Biochemist: An arginine on a helix of the target, a pyridoxamine 5'-phosphate oxidase family protein from Alphaproteobacteria, meets both aromatic and acidic side chains of a 65-residue minibinder.

The target sequence is: MNDYSLNGFLDTVWSHLSRGVADRKHPARHPTLATIGPDGPELRTLVLRGADRADATLDLHTDAASPKYAQIKADPRVALHVWVPKARLQIRMRGRAEMRQGDRDVFDRLPPEAQANYGGPAPGTPGNKPDGTQGDPARFALIRIHLAEIDALSLGDTHQRALFTATNGWGGAWIAP

The starting binder is: GPLTDDEIFDKIDELEDMILEGDPEAVAKLAEIQADVREAEPSLDEKSLKAILEDLRAFTRRLQQ

Here is the predicted structure of the unmutated complex.
């Protein structure tokens, strides 16, 4: 197995993130998002909807009525985690989430069953979601994460770990695995 | 006709397997995929093309070290 260079490692990270957006079978499609809750950290899996290397942003979608939306409004610091089993690659990311609500163009392009995910009782409400729930575009929210750092760990034949930071122009540094 | 995005992703996955195994034909496989992408480019959607080009960039860099 070949060792990464720093530039190659960062290229590899972004290629996996871009695959997650485009390829619904790729592991990076379902990152785990960490938020700061009132009782401590909270985690859940979300679908990766966008990845923009030039701006260093990742996009997720959520229901504006969900607890994670309220948590991000109270404290926008977030983390993301991806594991890519084939590459034996862990990608840990930290950043700040920006919330945007009611993007009608994005909402209208969703299939009806996906639109319905953004309606009905608020997520976490006791009881089952009623059949036939109509989507409410005002409930549709974009989470745009502005990345501050990427901590990549390769567990191949040799273990390599690098920390890439926005303040260093994403130049990166090797750190202990 | 030109390959679909799923067919190109499958070939990219095969290339990744070859690189992980140290297969000496990996460079030739990369060149084959680059030609397939050039042919398919007008028919690929924007998200797929972006992901494909980023994969090819990453693998090109790995194979040049």
């Amino acid at each position: 197995m070949n060792d990464y260079s720093l530039n190659g490692f960062l290229d590899t990270v972004w290629s996996h993130l871009s695959r997650g957006v485009a390829d619904r079978k790729h592991p990076a499609r379902h990152p785990t998002l960490a938020t700061i809750g009132p009782d401590g950290p909270e985690l859940r899996t979300l679908v990766l909807r966008g990845a923009d290397r030039a701006d260093a942003t990742l996009d997720l979608h959520t229901d504006a009525a969900s607890p994670k939306y309220a948590q991000i409004k109270a404290d926008p610091r977030v983390a993301l985690h991806v594991w890519v089993p084939k590459a034996r690659l862990q990608i840990r990311m930290r950043g700040r989430a920006e919330m945007r609500q009611g993007d009608r163009d994005v909402f209208d392009r969703l299939p009806p069953e996906a639109q319905a995910n953004y309606g009905g009782p608020a997520p976490g409400t006791p009881g089952n979601k009623p059949d036939g729930t109509q989507g409410d575009p005002a409930r549709f929210a974009l989470i745009r994460i502005h990345l501050a750092e990427i901590d990549a760990l390769s567990l191949g034949d040799t273990h390599q770990r690098a920390l890439f930071t926005a303040t260093n122009g994403w130049g990166g540094a090797w750190i202990a695995p | 006709g030109p390959l679909t995005d799923d067919e190109i992703f499958d070939k990219i996955d095969e290339l990744e397997d070859m690189i992980l195994e140290g297969d000496p034909e990996a460079v030739a496989k990369l060149a084959e995929i680059q030609a397939d992408v050039r042919e398919a480019e007008p028919s690929l959607d924007e998200k797929s093309l972006k992901a494909i080009l980023e994969d090819l960039r990453a693998f090109t860099r790995r194979l040049q070290q």

Structural biologist: That is target R19, which binder helices 1 and 3 both reach. Every structure and effect on binding here comes from computation, with no experiment behind it.

Biochemist: The first step is R57Y/Q65H, in helix 3 and at the binder's tail. What happens?

Structural biologist: The pair is predicted to be strongly deleterious. R57 starts with a salt bridge to target D11, while Q65 hydrogen-bonds to target S5 and the D3 backbone. The variant cannot be placed reliably, so its contacts are unknown.

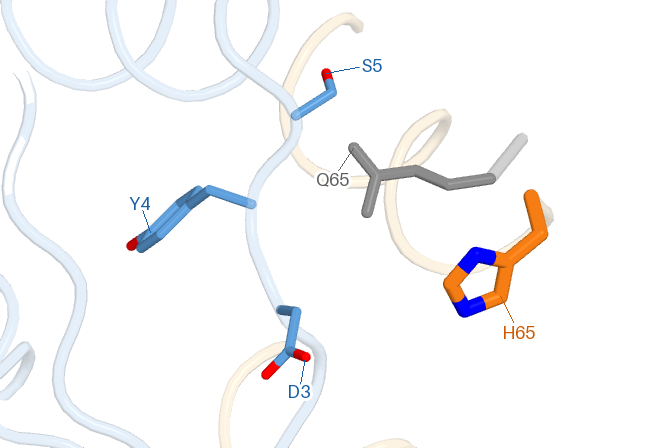
Q65H is overlaid on the earlier pose, with the old side chain gray, the new one orange, and target D3, Y4 and S5 blue. Dashes in these pictures mark polar contacts in a single prediction; the description keeps to bonds found in a majority of the models.

Biochemist: What about E16K/Q65K?

Structural biologist: It is predicted to be very damaging. On helix 1, E16 rests against target K86, whereas K16 brings a positive charge near target R19, probably repelling it. K65 keeps the bond to target D3 but loses S5, so either substitution could contribute.

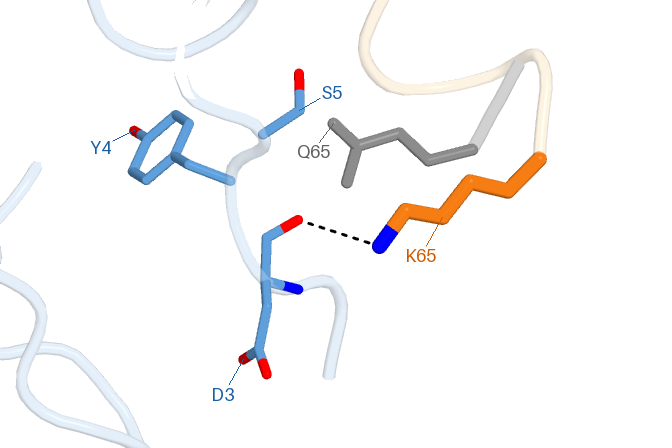
Q65K is shown with target D3, Y4 and S5.

Biochemist: And E54Q/D55E, in helix 3?

Structural biologist: The prediction is neutral, so the starting design remains the current lead. Q54 preserves the hydrogen bond to target S18, which needs no charge. E55 retains the salt bridge to target R19 but stops hydrogen-bonding to S15.

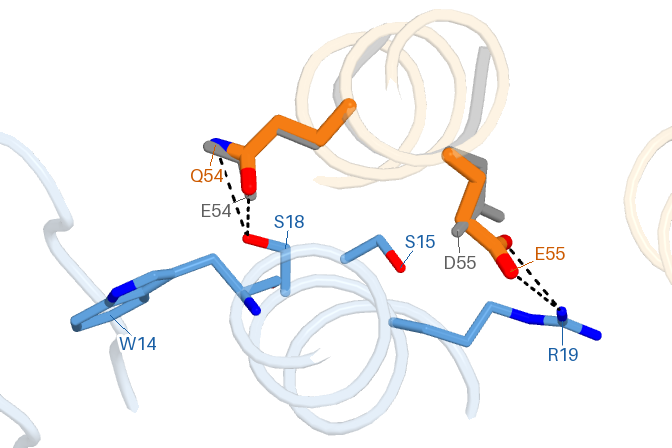
E54Q/D55E appears beside target S15, S18 and R19.

Biochemist: How does R61H fare, further along that helix?

Structural biologist: This substitution is predicted to be severely damaging. R61 lies against target N7, G8 and D11, forming a salt bridge with D11. Histidine holds no stable contact, and the binder sits differently. It probably lacks both the reach and the charge.

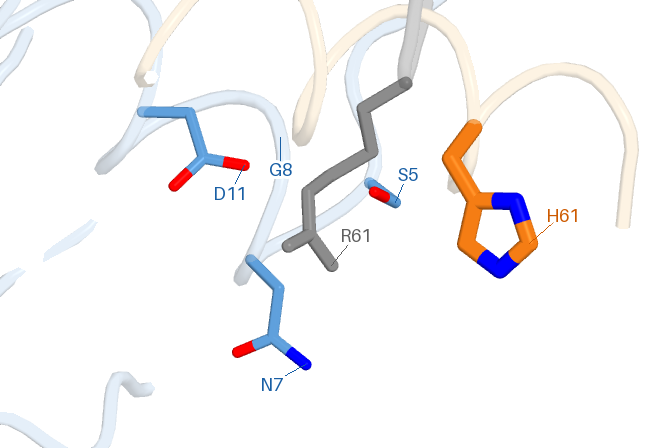
R61H is shown with target N7, G8 and D11.

Biochemist: What does A51V do?

Structural biologist: It is predicted to be highly deleterious. A51, on helix 3, nestles against target S18 and R19. Valine also reaches target A22, but binder F9 loses that residue, and binder D13 and E16 lose contacts with target K86. E16 instead hydrogen-bonds to target H16, suggesting that the extra bulk displaces helix 1.

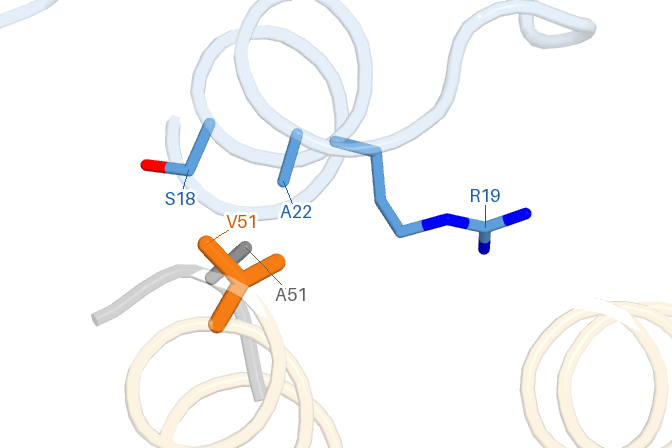
A51V appears with target S18, R19 and A22.

Biochemist: And S48R/R62Q, both in helix 3?

Structural biologist: A strongly damaging effect is predicted. In the current lead, S48 grazes target A22 and R62 leans on target Y4. Arginine at 48 might crowd the interface, but there is no dependable pose to confirm that.

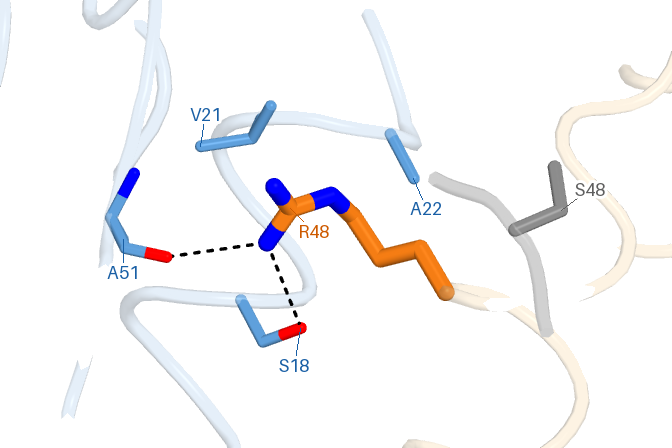
S48R is shown with target S18, V21 and A22.

Biochemist: What comes of L20Q/D45K, in helix 1 and a loop?

Structural biologist: This pair is predicted to be advantageous and becomes the current lead. L20 touches target M1, whereas Q20 hydrogen-bonds to the backbone of target A87. Binder E16 and K47 gain packing against target A87 and A22, respectively. Position 45 has no lasting contact either way, making Q20 the likelier cause, though neither substitution is isolated.

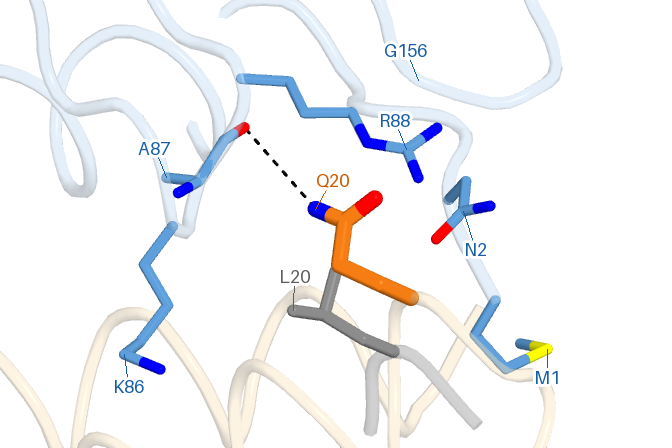
L20Q appears with target M1, K86 and A87.

Biochemist: On that background, what about K47H/A51G?

Structural biologist: Together they are predicted to be very deleterious. K47 lies against target V21 and A22, and A51 against target S18. Losing the long lysine chain and alanine's methyl could loosen that packing, and glycine can destabilize helices, but the variant's placement is uncertain.

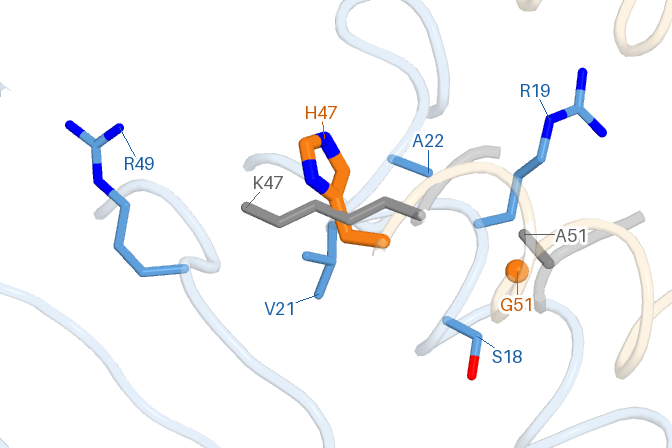
K47H/A51G is shown with target S18, R19, V21 and A22.

Biochemist: And D55S?

Structural biologist: It is predicted to be beneficial, and joins the current lead. D55 hydrogen-bonds to target S15 and pairs with R19, while serine only brushes them. The contacts do not explain the gain. Perhaps stripping water from a carboxylate here costs more than its bonds repay.

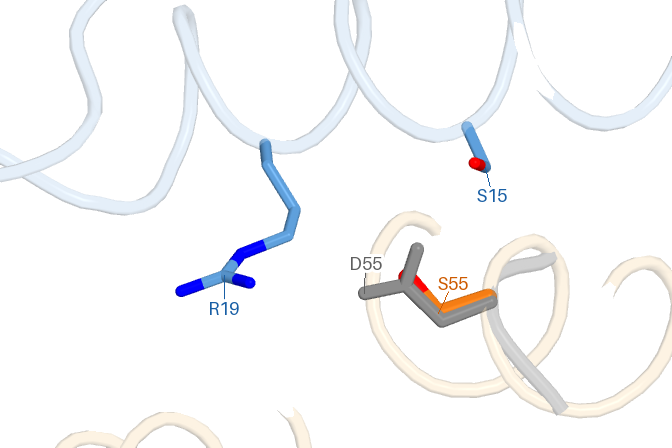
D55S appears beside target S15 and R19.

Biochemist: How does R62K compare?

Structural biologist: Lysine is predicted to be damaging. It keeps the packing against target Y4 and adds N2, while binder E16 loses target A87. These small shifts offer no clear explanation.

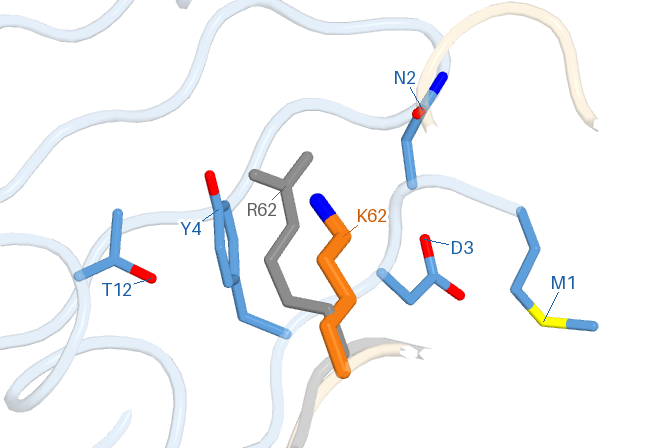
R62K is shown with target N2 and Y4.

Biochemist: What about F9N/Q20E, in helix 1?

Structural biologist: That step is predicted to be strongly deleterious. F9 covers target R19 and D23, but asparagine reaches only D23. Q20 in the current lead touches target M1 and hydrogen-bonds to the K86 backbone, while glutamate, lacking an amide donor, keeps only M1. Either loss could matter.

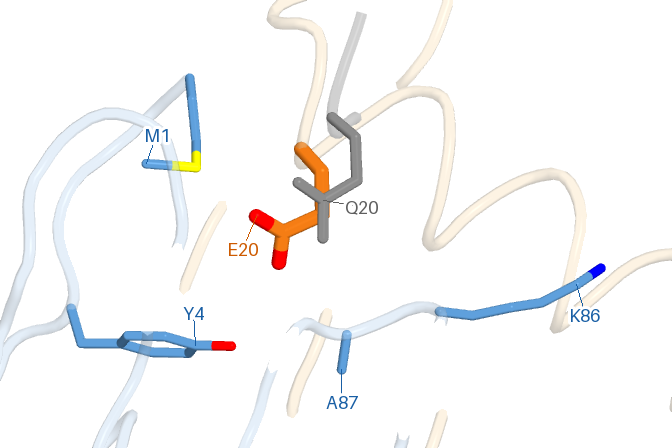
Q20E appears with target M1, K86 and A87.

Biochemist: And F9H/A51N?

Structural biologist: The predicted effect is severely damaging. Both original side chains offer nonpolar surfaces to target R19, and polar replacements may suit its hydrocarbon stem poorly. With no trustworthy pose, that remains an inference.

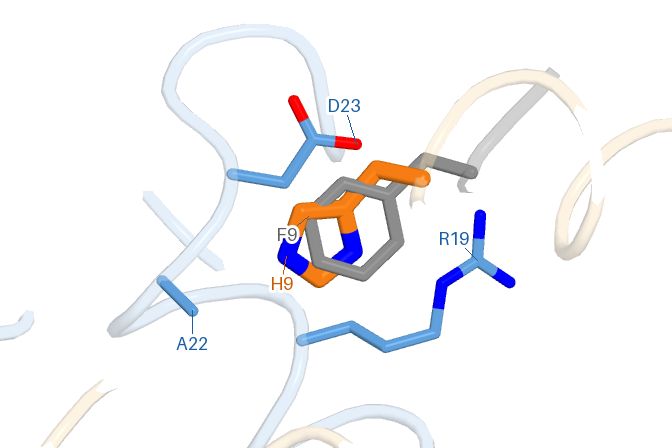
F9H is shown with target R19, A22 and D23.

Biochemist: What happens with R62N?

Structural biologist: It is predicted to be tolerated, with no real gain, so R62 stays. Asparagine still meets target Y4, adds G8 and hydrogen-bonds to T12. Binder E16 again loses target A87, so that loss alone is unlikely to explain the lysine result.

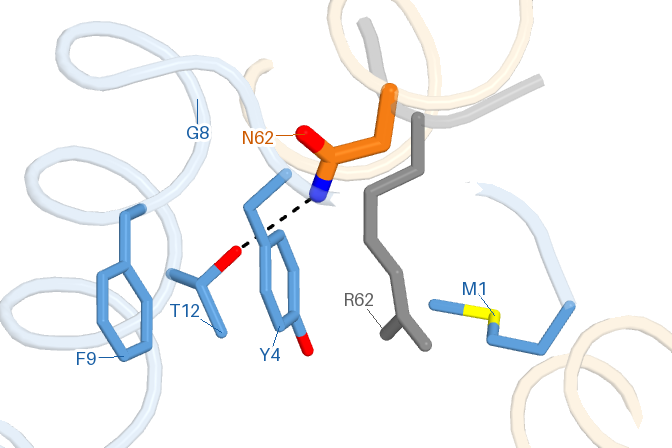
R62N appears with target Y4, G8 and T12.

Biochemist: And R57H?

Structural biologist: This is predicted to be neutral and is not carried forward. Histidine replaces the salt bridge to target D11 with a hydrogen bond and packing. It also removes a positive charge near target R53, which may compensate.

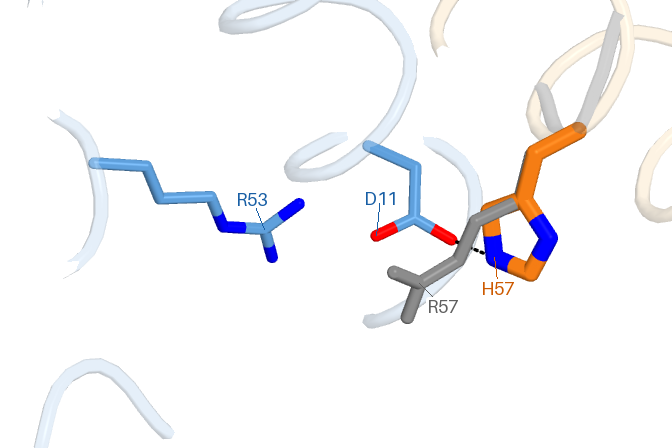
R57H is shown with target D11 and R53.

Biochemist: How about R61S/R62E?

Structural biologist: The combination is predicted to be highly damaging. S61 gives up arginine's contacts with target N7, G8 and D11, while E62 trades target Y4 for a hydrogen bond to S5. Losing R61 is a plausible cause, given R61H, though E62 may contribute.

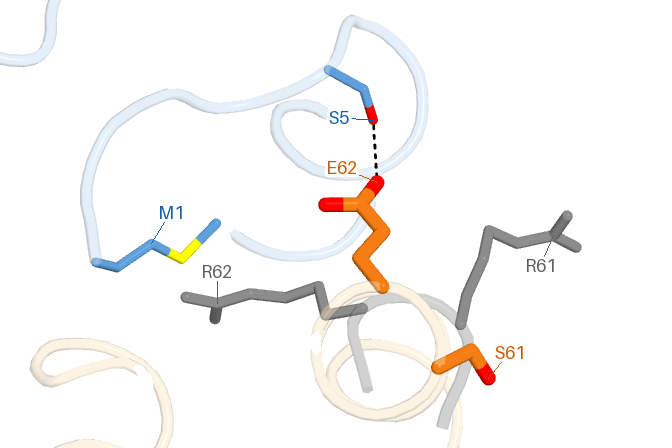
R61S/R62E appears with target M1 and S5, the old binder overlaid on the new pose.

Biochemist: What does Q20Y do?

Structural biologist: Tyrosine is predicted to be strongly deleterious. Its ring may not fit where glutamine meets target M1 and the K86 backbone, but the modelled complex is too uncertain to tell.

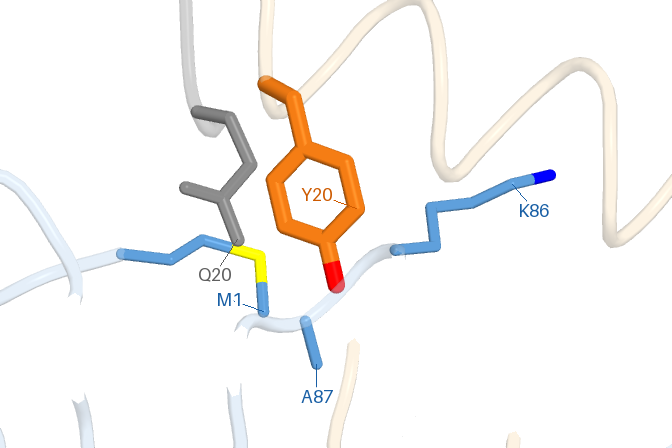
Q20Y is shown with target M1, K86 and A87.

Biochemist: Which design comes out best overall?

Structural biologist: L20Q/D45K/D55S, which is predicted to be strongly advantageous over the start.

Its sequence is: GPLTDDEIFDKIDELEDMIQEGDPEAVAKLAEIQADVREAEPSLKEKSLKAILESLRAFTRRLQQ

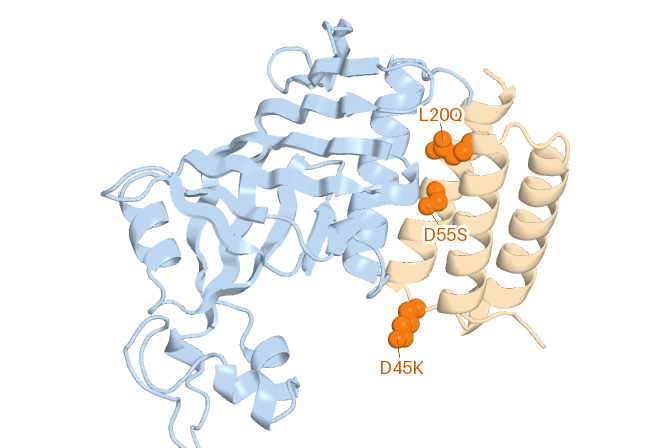
The final complex shows the target in pale blue and the binder in pale orange, with the substituted side chains as orange spheres.

Biochemist: So what does this target want from a binder?

Structural biologist: On helix 3, the predictions favor a long, positive arginine at 61 facing target D11, a small alanine at 51 against target S18 and R19, and serine over aspartate at 55. Positions 54, 57 and 62 accept some alternatives that hydrogen-bond to the target.

On helix 1, they favor glutamine at 20, near the backbone of target K86 and A87, and probably phenylalanine at 9 against target R19, although F9 changes only in paired substitutions. Binder D13 and D17 form salt bridges with target R19 and K86, respectively, but are never varied.

The predictions argue against shortening R61, adding bulk at 51, or placing tyrosine at 20 or lysine at 62, and, more tentatively, against a positive charge at 16.